The target is a bacterial molybdopterin adenylyltransferase, an enzyme of molybdenum cofactor biosynthesis. Its binding site combines a largely nonpolar patch with glycine-rich loops and several charged side chains.

Target sequence: MSQSQPRAAIVTVSDRASRGEYEDRGGPGCEDYLRGVVTSPLEITRHIIPDGRESVADTLRELVAAQADLILVTGGTGPAPRDETPEGCFDVIEKELAGFGEEMRRASLREVPTAILSRQSAGIAGQSLIIMVPGKPSAIATCLDAVFAAVPYCLDLIGAAYLETDPARIAAFRPKAK

Starting design, a helical minibinder of 63 residues: SVKAALWYIIYFGEGEDAEIAEEVLEKVDKGVTEEEIENFERLMEIYKDDIPYVEELIEEIKQ

Folding the sequences together gives this model.
Amino acid sequence: MSQSQPRAAIVTVSDRASRGEYEDRGGPGCEDYLRGVVTSPLEITRHIIPDGRESVADTLRELVAAQADLILVTGGTGPAPRDETPEGCFDVIEKELAGFGEEMRRASLREVPTAILSRQSAGIAGQSLIIMVPGKPSAIATCLDAVFAAVPYCLDLIGAAYLETDPARIAAFRPKAK
Amino acid sequence: SVKAALWYIIYFGEGEDAEIAEEVLEKVDKGVTEEEIENFERLMEIYKDDIPYVEELIEEIKQ
Repeated sequence: MSQSQPRAAIVTVSDRASRGEYEDRGGPGCEDYLRGVVTSPLEITRHIIPDGRESVADTLRELVAAQADLILVTGGTGPAPRDETPEGCFDVIEKELAGFGEEMRRASLREVPTAILSRQSAGIAGQSLIIMVPGKPSAIATCLDAVFAAVPYCLDLIGAAYLETDPARIAAFRPKAK
Repeated sequence: SVKAALWYIIYFGEGEDAEIAEEVLEKVDKGVTEEEIENFERLMEIYKDDIPYVEELIEEIKQ
């Protein structure tokens, strides 16, 4: 059955951040979002890794094996040559949830026209839900607000931990157990 | 164009780069100061492998 306390992992994909050349804003943006939305106890871990398909895939395999319930990946989703986050994620993802990518892009396009170039999506690996998001905190919130209502039930369906949200922030879709 | 490069960084930029790009964008049609020009030049150096024609874009914003 599901674990008693959900575990979220936040992965920042950036050569510059991994070398300490600037302070990551994407990772804290993801963390602030989760702490503002999730009402149950939540274990959050932060990871900063270099760009690259293998870097992303290796990290995600470790997190899936460690039974992270929710994995947020920020960075590397554009069309540039070093942007290989989707390729790394799809080396690990077993079932794509393309609707997540569609809704996040739709919401972002209302504010930022270059969101159309994003290759972000989401998927399931083992009992983990992986979601790719941009690096800017406000864009992260826009993207996650578009899809987070479905996250708690998705975790139930894949046998992950039970995650509760503040209904004033995110009214999660979830049939109640009886 | 300058605006296109700024919109790219707003969505795909790292750290505070996206916030800086947003601040520059707000000033592009209203008149940029030396501060915005210097910020734009720094962004072009950071993203020169992603964004083509950075030298032309730097000349464009200075006008």

All structures and outcomes here come from computer prediction, and none has been tested in the laboratory. Each round mutates the working design, meaning the best one so far.

## Round 1

Problem: What does W7F+A18T+E22K do to the starting design?

Solution: Predicted binding is sharply reduced. Originally, binder Trp7 rests against target Val112, Pro113 and Thr114, while binder Ala18 touches target Lys136 and binder Glu22 forms a salt bridge with it. Lysine at position 22 may turn that attraction into repulsion, but the variant cannot be placed reliably.

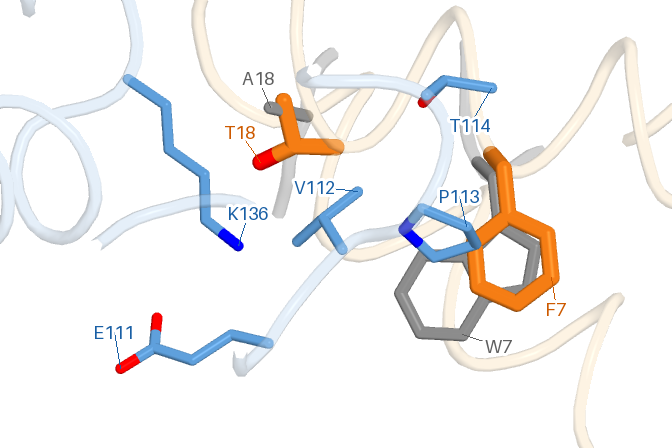
W7F+A18T near target Val112, Pro113, Thr114 and Lys136, with old side chains gray, new ones orange and target residues blue. Each close-up shows one of several predicted models, with close polar atoms joined by dashes; the text follows the consensus of the predictions, so the two can differ.

## Round 2

Problem: How does W7E+G15D+E22K fare?

Solution: It underperforms badly in silico, with no dependable binding geometry. Besides reversing the charge facing target Lys136, it replaces the binder's tryptophan ring with a carboxylate, probably a poor partner for nonpolar target Val112 and Pro113.

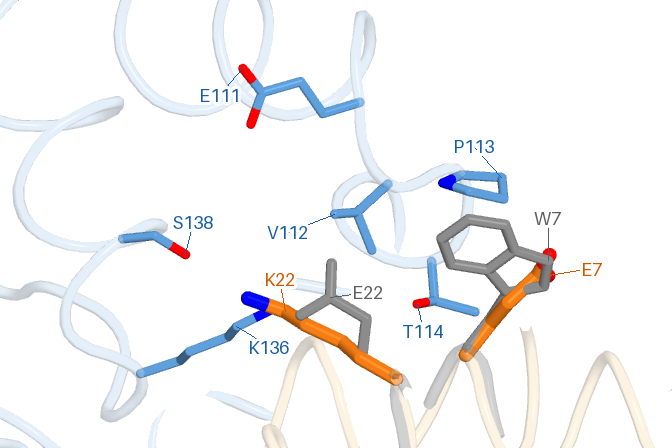
W7E+E22K overlaid on the earlier pose, near target Val112, Pro113 and Lys136.

## Round 3

Problem: Does I10V+E14K+E22A help or hurt?

Solution: It is predicted to bind worse. Binder Val10 keeps isoleucine's contact with target Val112. Binder Lys14 trades glutamate's hydrogen bond to target Ser14 and salt bridge to target Arg16 for a bridge to target Asp51. Binder Ala22 loses the bridge to target Lys136, which may outweigh any gain.

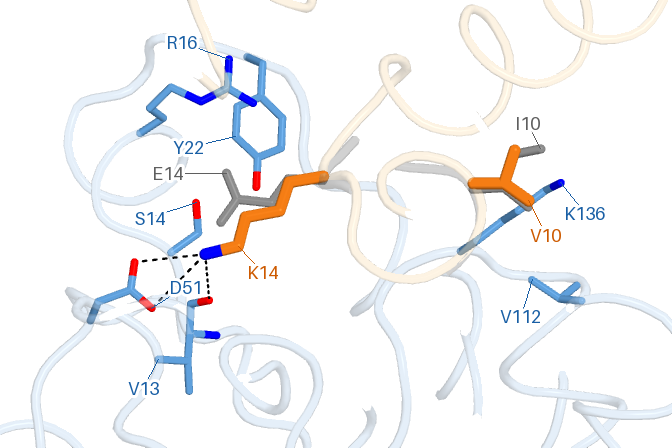
I10V+E14K with target Ser14, Arg16, Asp51 and Val112.

## Round 4

Problem: What follows from I46D+D50M in the binder's third helix?

Solution: The pair is predicted to diminish binding. Binder Asp46 forms a salt bridge with target Arg16, which isoleucine only grazes. Binder Met50 still touches target Ala80 and removes a negative charge near target Asp83. Both changes look helpful, so the contacts do not explain the result.

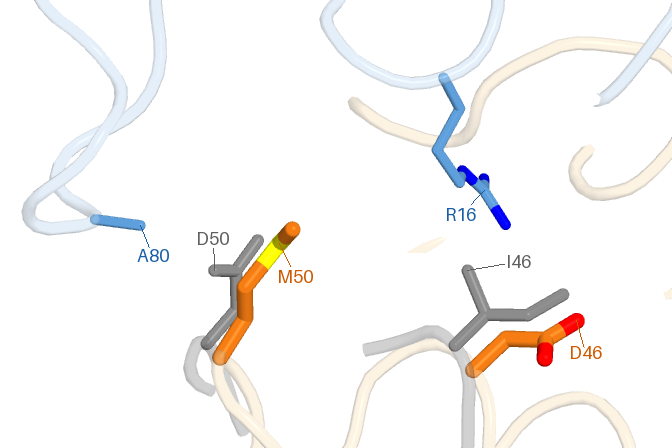
I46D+D50M beside target Arg16 and Ala80.

## Round 5

Problem: How does W7Y+G15D+E19K compare with the working design?

Solution: It is predicted to bind far worse, and its placement is uncertain. Binder Glu19 normally pairs with target Arg25, which lysine could repel. Aspartate also adds bulk and charge at binder Gly15, in the loop after the first helix. The blame cannot be divided among the three mutations.

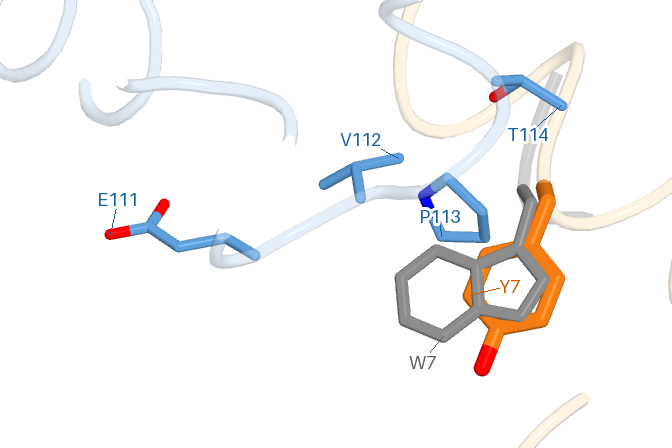
W7Y beside target Val112, Pro113 and Thr114.

## Round 6

Problem: What is the effect of Y11S+E14I+D49I?

Solution: The set is predicted to be very damaging, leaving no trustworthy complex. Binder Tyr11 hydrogen-bonds to target Ser108 and Gln120 and nestles among target Val112, Ala115, Ser118 and Pro134. Serine is probably too small to fill that space, and isoleucine cannot reproduce the polar contacts of binder Glu14.

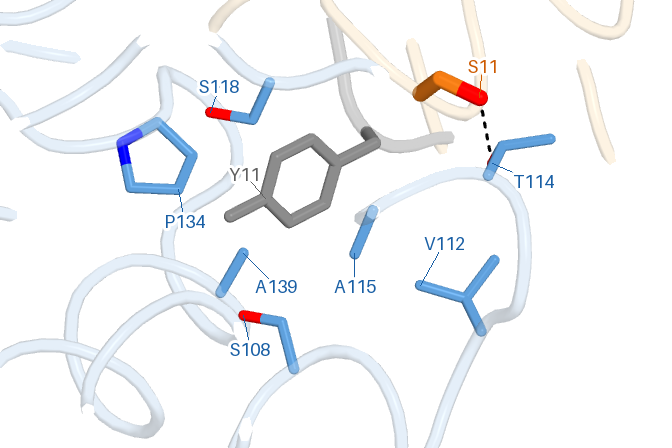
Y11S among target Ser108, Val112, Ala115 and Pro134.

## Round 7

Problem: Where does G15E+E22D+D50V lead?

Solution: Predicted binding falls steeply, and no clear pose emerges. Binder Gly15 skims target Tyr22, Glu23 and Arg25, where glutamate may not suit the loop. Binder Asp22 keeps its negative charge but may be too short to reach target Lys136.

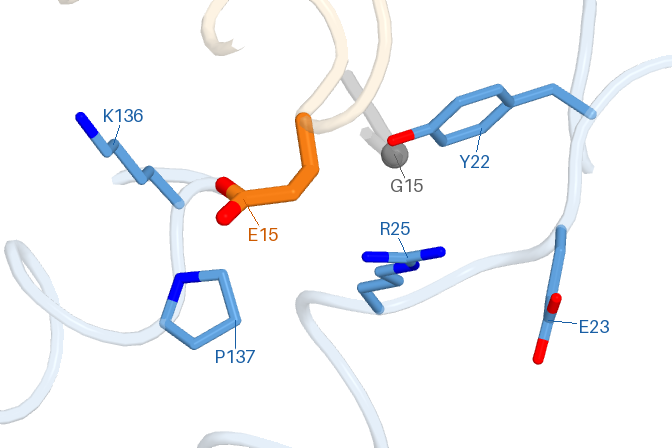
G15E near target Tyr22, Glu23 and Arg25.

## Round 8

Problem: What happens with F12N+G15W+E22Q?

Solution: The variant greatly underperforms in silico and cannot be positioned with confidence. Binder Phe12 lies against target Thr77, Gly78, Leu117 and Ser118, packing that a small, polar asparagine probably cannot supply. Tryptophan may crowd the binder's loop, and glutamine lacks the charge that pairs with target Lys136.

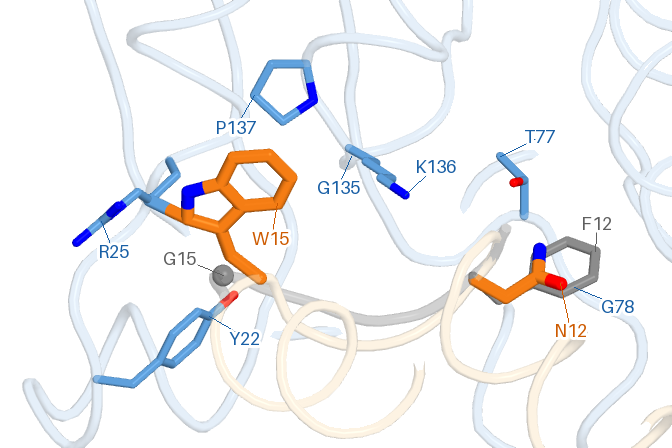
F12N+G15W with target Tyr22, Arg25, Thr77 and Gly78.

## Round 9

Problem: How does Y11M+E14R+E16Q fare?

Solution: Predicted binding is improved, and this becomes the working design. Binder Met11 gives up tyrosine's hydrogen bonds but fits against target Val112, Thr114, Ala115 and Pro134. Where binder Glu14 sits near the like charge of target Asp51, Arg14 forms salt bridges with target Asp51 and Asp83 and hydrogen-bonds to the backbone of target Val13.

That charge match plausibly repays the lost bridge to target Arg16, though no mutation is tested alone. Binder Gln16 touches target Arg25 without the former salt bridge, and binder Phe12 gains contact with target Pro79.

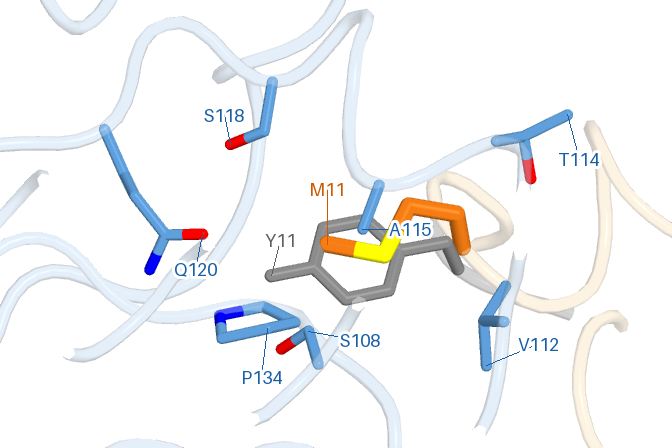
Y11M among target Ser108, Val112, Ala115, Gln120 and Pro134.

## Round 10

Problem: What does G15D+Q16E+E22K do to the new working design?

Solution: It is predicted to diminish binding severely, with no reliable pose. Binder Glu16 could restore the bridge to target Arg25, but any benefit seems overwhelmed by losing the loop glycine, facing target Lys136 with another lysine, or both.

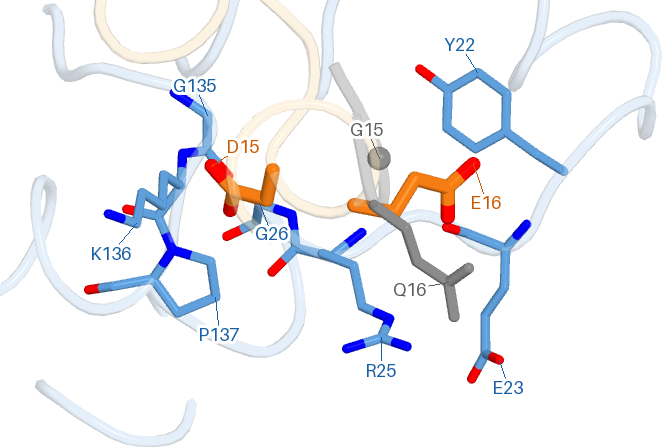
G15D+Q16E overlaid on the earlier pose, near target Tyr22, Glu23 and Arg25.

## Round 11

Problem: Is R14N+Q16R+E22S a gain or a loss?

Solution: Predicted binding is reduced. Binder Asn14 hydrogen-bonds to target Ser14 and Tyr22 but forfeits arginine's salt bridges. Binder Arg16 brings positive charge near target Arg25, and binder Ser22 holds target Lys136 by a hydrogen bond instead of a bridge. Binder Tyr47 also loses a hydrogen bond to target Arg16. Poorer charge pairing is a likely cause.

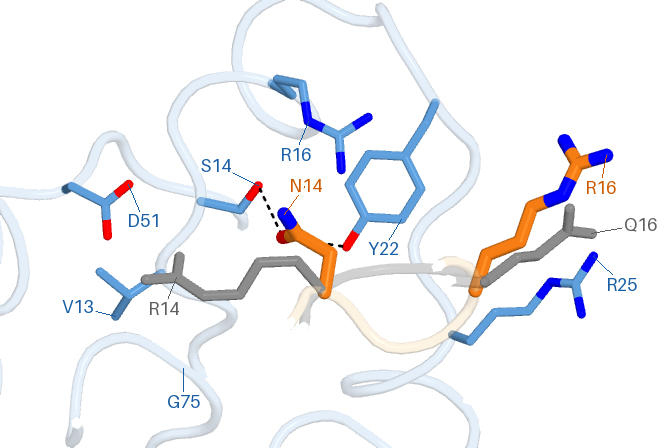
R14N+Q16R with target Ser14, Tyr22, Arg25 and Asp51.

## Round 12

Problem: What comes of D17T+D50E+Y53G?

Solution: The trio is predicted to be advantageous and is carried forward. Binder Thr17 exchanges aspartate's bridge to target Arg16 for packing against target Tyr22, which binder Ile46 now also touches. Binder Gln16 gains a hydrogen bond to target Glu23, while binder Tyr47 loses its bond to target Arg16.

Binder Glu50 remains against target Ala80 and near target Asp83, and binder position 53 makes no lasting contact before or after. Packing around target Tyr22 may account for the gain.

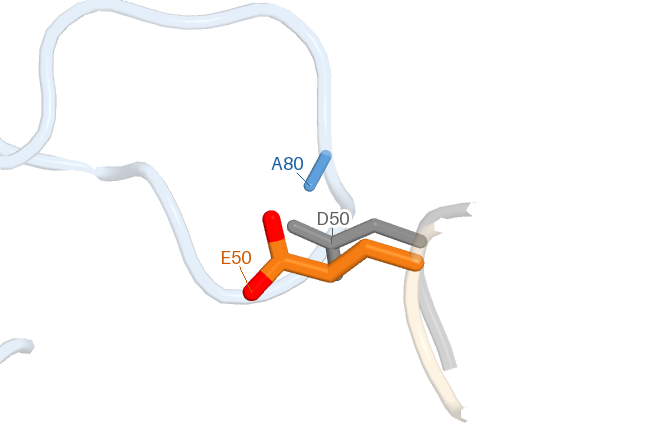
D50E beside target Ala80.

## Round 13

Problem: How does the working design respond to Y8D+T17N+E19M?

Solution: Modelled binding drops heavily, and the arrangement is unresolved. Binder Tyr8 only brushes the target, but aspartate there could repel target Asp83. Binder Asn17 may disturb the packing against target Tyr22, and binder Met19 cannot form a salt bridge with target Arg25.

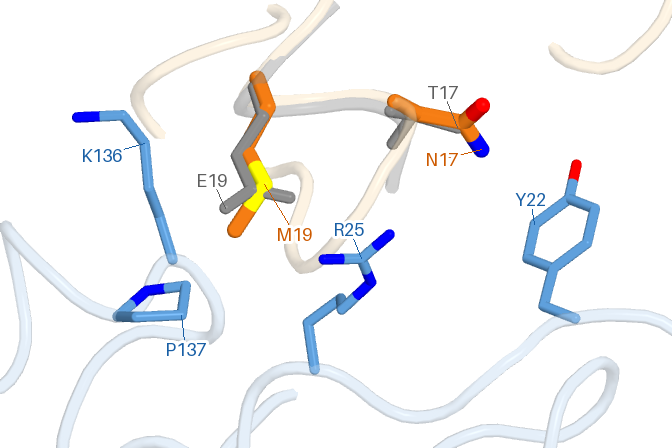
T17N+E19M overlaid on the earlier pose, near target Tyr22, Arg25 and Lys136.

## Round 14

Problem: What is the result of W7N+M11Y+R14E?

Solution: It is predicted to bind much worse, without a credible pose. Two mutations restore starting residues, and binder Glu14 would face target Asp51 and Asp83 with the same charge. Asparagine also removes the binder's ring from target Val112 and Pro113, probably compounding the loss.

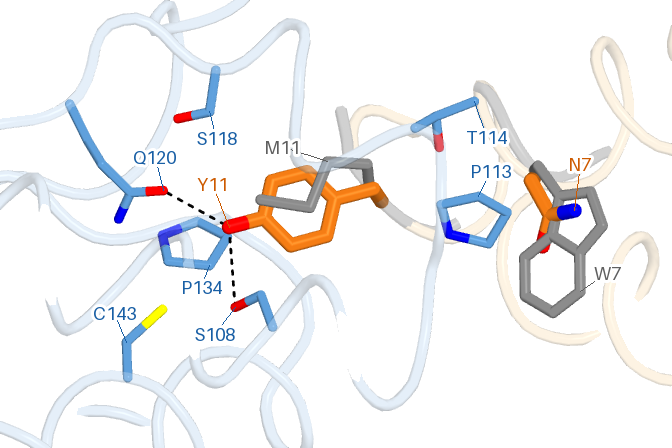
W7N+M11Y with target Ser108, Pro113, Thr114 and Pro134.

## Round 15

Problem: What does R14D+G15D do in the binder's loop?

Solution: The pair is predicted to be highly damaging. Binder Asp14 pairs with target Arg16 but loses the bridges to target Asp51 and Asp83. Binder Asp15 hydrogen-bonds to the backbone of target Arg25 and Gly26, yet sits near negative target Asp24.

Binder Met11 also loses target Pro134, and binder Gln16 leaves target Glu23 and Arg25 for target Tyr22. The new contacts apparently cannot repay those they displace.

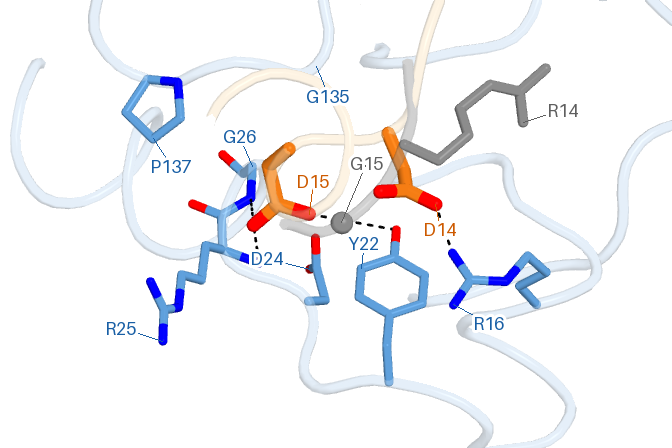
R14D+G15D with target Arg16, Tyr22, Asp24, Arg25 and Gly26.

## Round 16

Problem: Does F12S+E19D help or hurt?

Solution: Predicted binding is greatly reduced, and the binder has no convincing placement. Serine removes the ring lying on target Thr77, Gly78, Pro79 and Leu117, echoing round 8. The shorter binder Asp19 may also struggle to reach target Arg25.

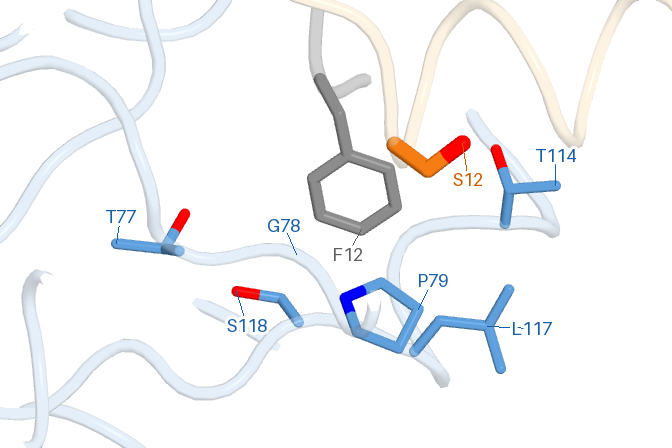
F12S overlaid on the earlier pose, near target Thr77, Gly78, Pro79 and Leu117.

## Round 17

Problem: How does M11I+Q16Y+T17Y perform?

Solution: It underperforms by a wide margin in silico, leaving its contacts uncertain. Branched isoleucine may fit between target Val112, Ala115 and Pro134 less readily than flexible methionine. The two tyrosines could also crowd target Tyr22, Glu23 and Arg25, which binder Gln16 and Thr17 contact.

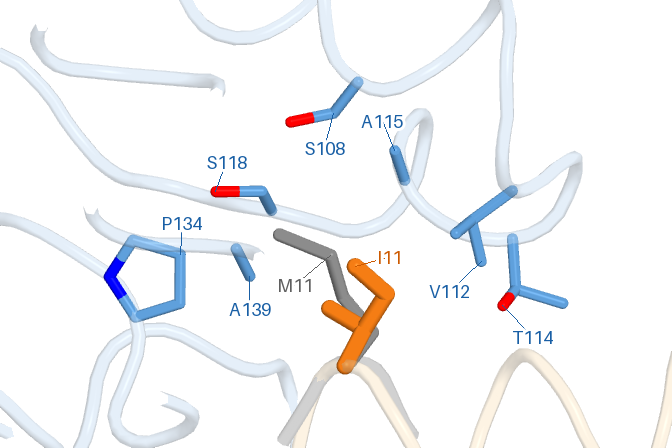
M11I among target Val112, Ala115 and Pro134.

## Round 18

Problem: What happens with W7Y+I46D?

Solution: The pair is predicted to boost binding and is kept. Binder Tyr7 preserves tryptophan's packing against target Val112, Pro113 and Thr114, along with the backbone hydrogen bond to that threonine. Binder Asp46 replaces packing against target Tyr22 with a hydrogen bond, and binder Met11 gains contact with target Ser108.

Both mutations appear in earlier losing sets, in rounds 4 and 5, so a combination's failure need not condemn each member.

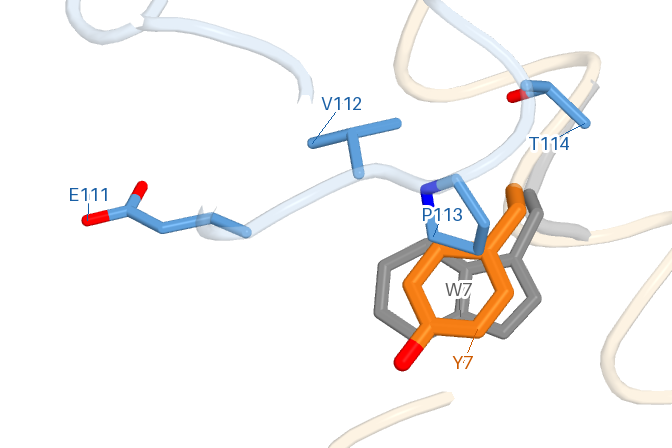
W7Y with target Glu111, Val112, Pro113 and Thr114.

## What the target wants

The best design combines rounds 9, 12 and 18, giving W7Y+Y11M+E14R+E16Q+D17T+I46D+D50E+Y53G. It is predicted to bind far better than the start, and its interface is modelled with confidence.

Final sequence: SVKAALYYIIMFGRGQTAEIAEEVLEKVDKGVTEEEIENFERLMEDYKDEIPGVEELIEEIKQ

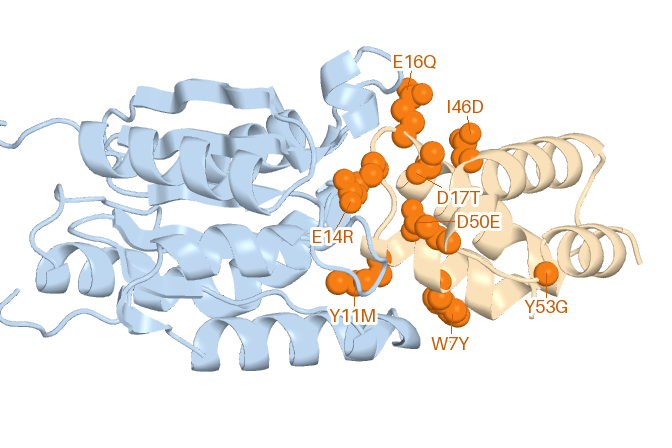
The final complex, with the target pale blue, the binder pale orange and side chains that differ from the start as orange spheres.

Because mutations always come in groups, these preferences are inferences. The predictions favor a largely nonpolar face on the binder's first helix: tyrosine or tryptophan at position 7 and isoleucine at 10 against target Val112, methionine at 11 reaching target Pro134, and phenylalanine at 12 against target Gly78 and Leu117.

Around that face, they favor binder Arg14 for target Asp51 and Asp83, binder Glu19 for target Arg25, and binder Glu22 for target Lys136. The binder's polar Gln16, Thr17 and Asp46 suit the target loop carrying Tyr22 and Glu23.

The predictions argue against small polar or acidic residues in the nonpolar face, and against exchanging binder Arg14 for an acid. They also favor leaving binder Phe12, Gly15, Glu19 and Glu22 alone, since every variant that changes one of them underperforms in silico.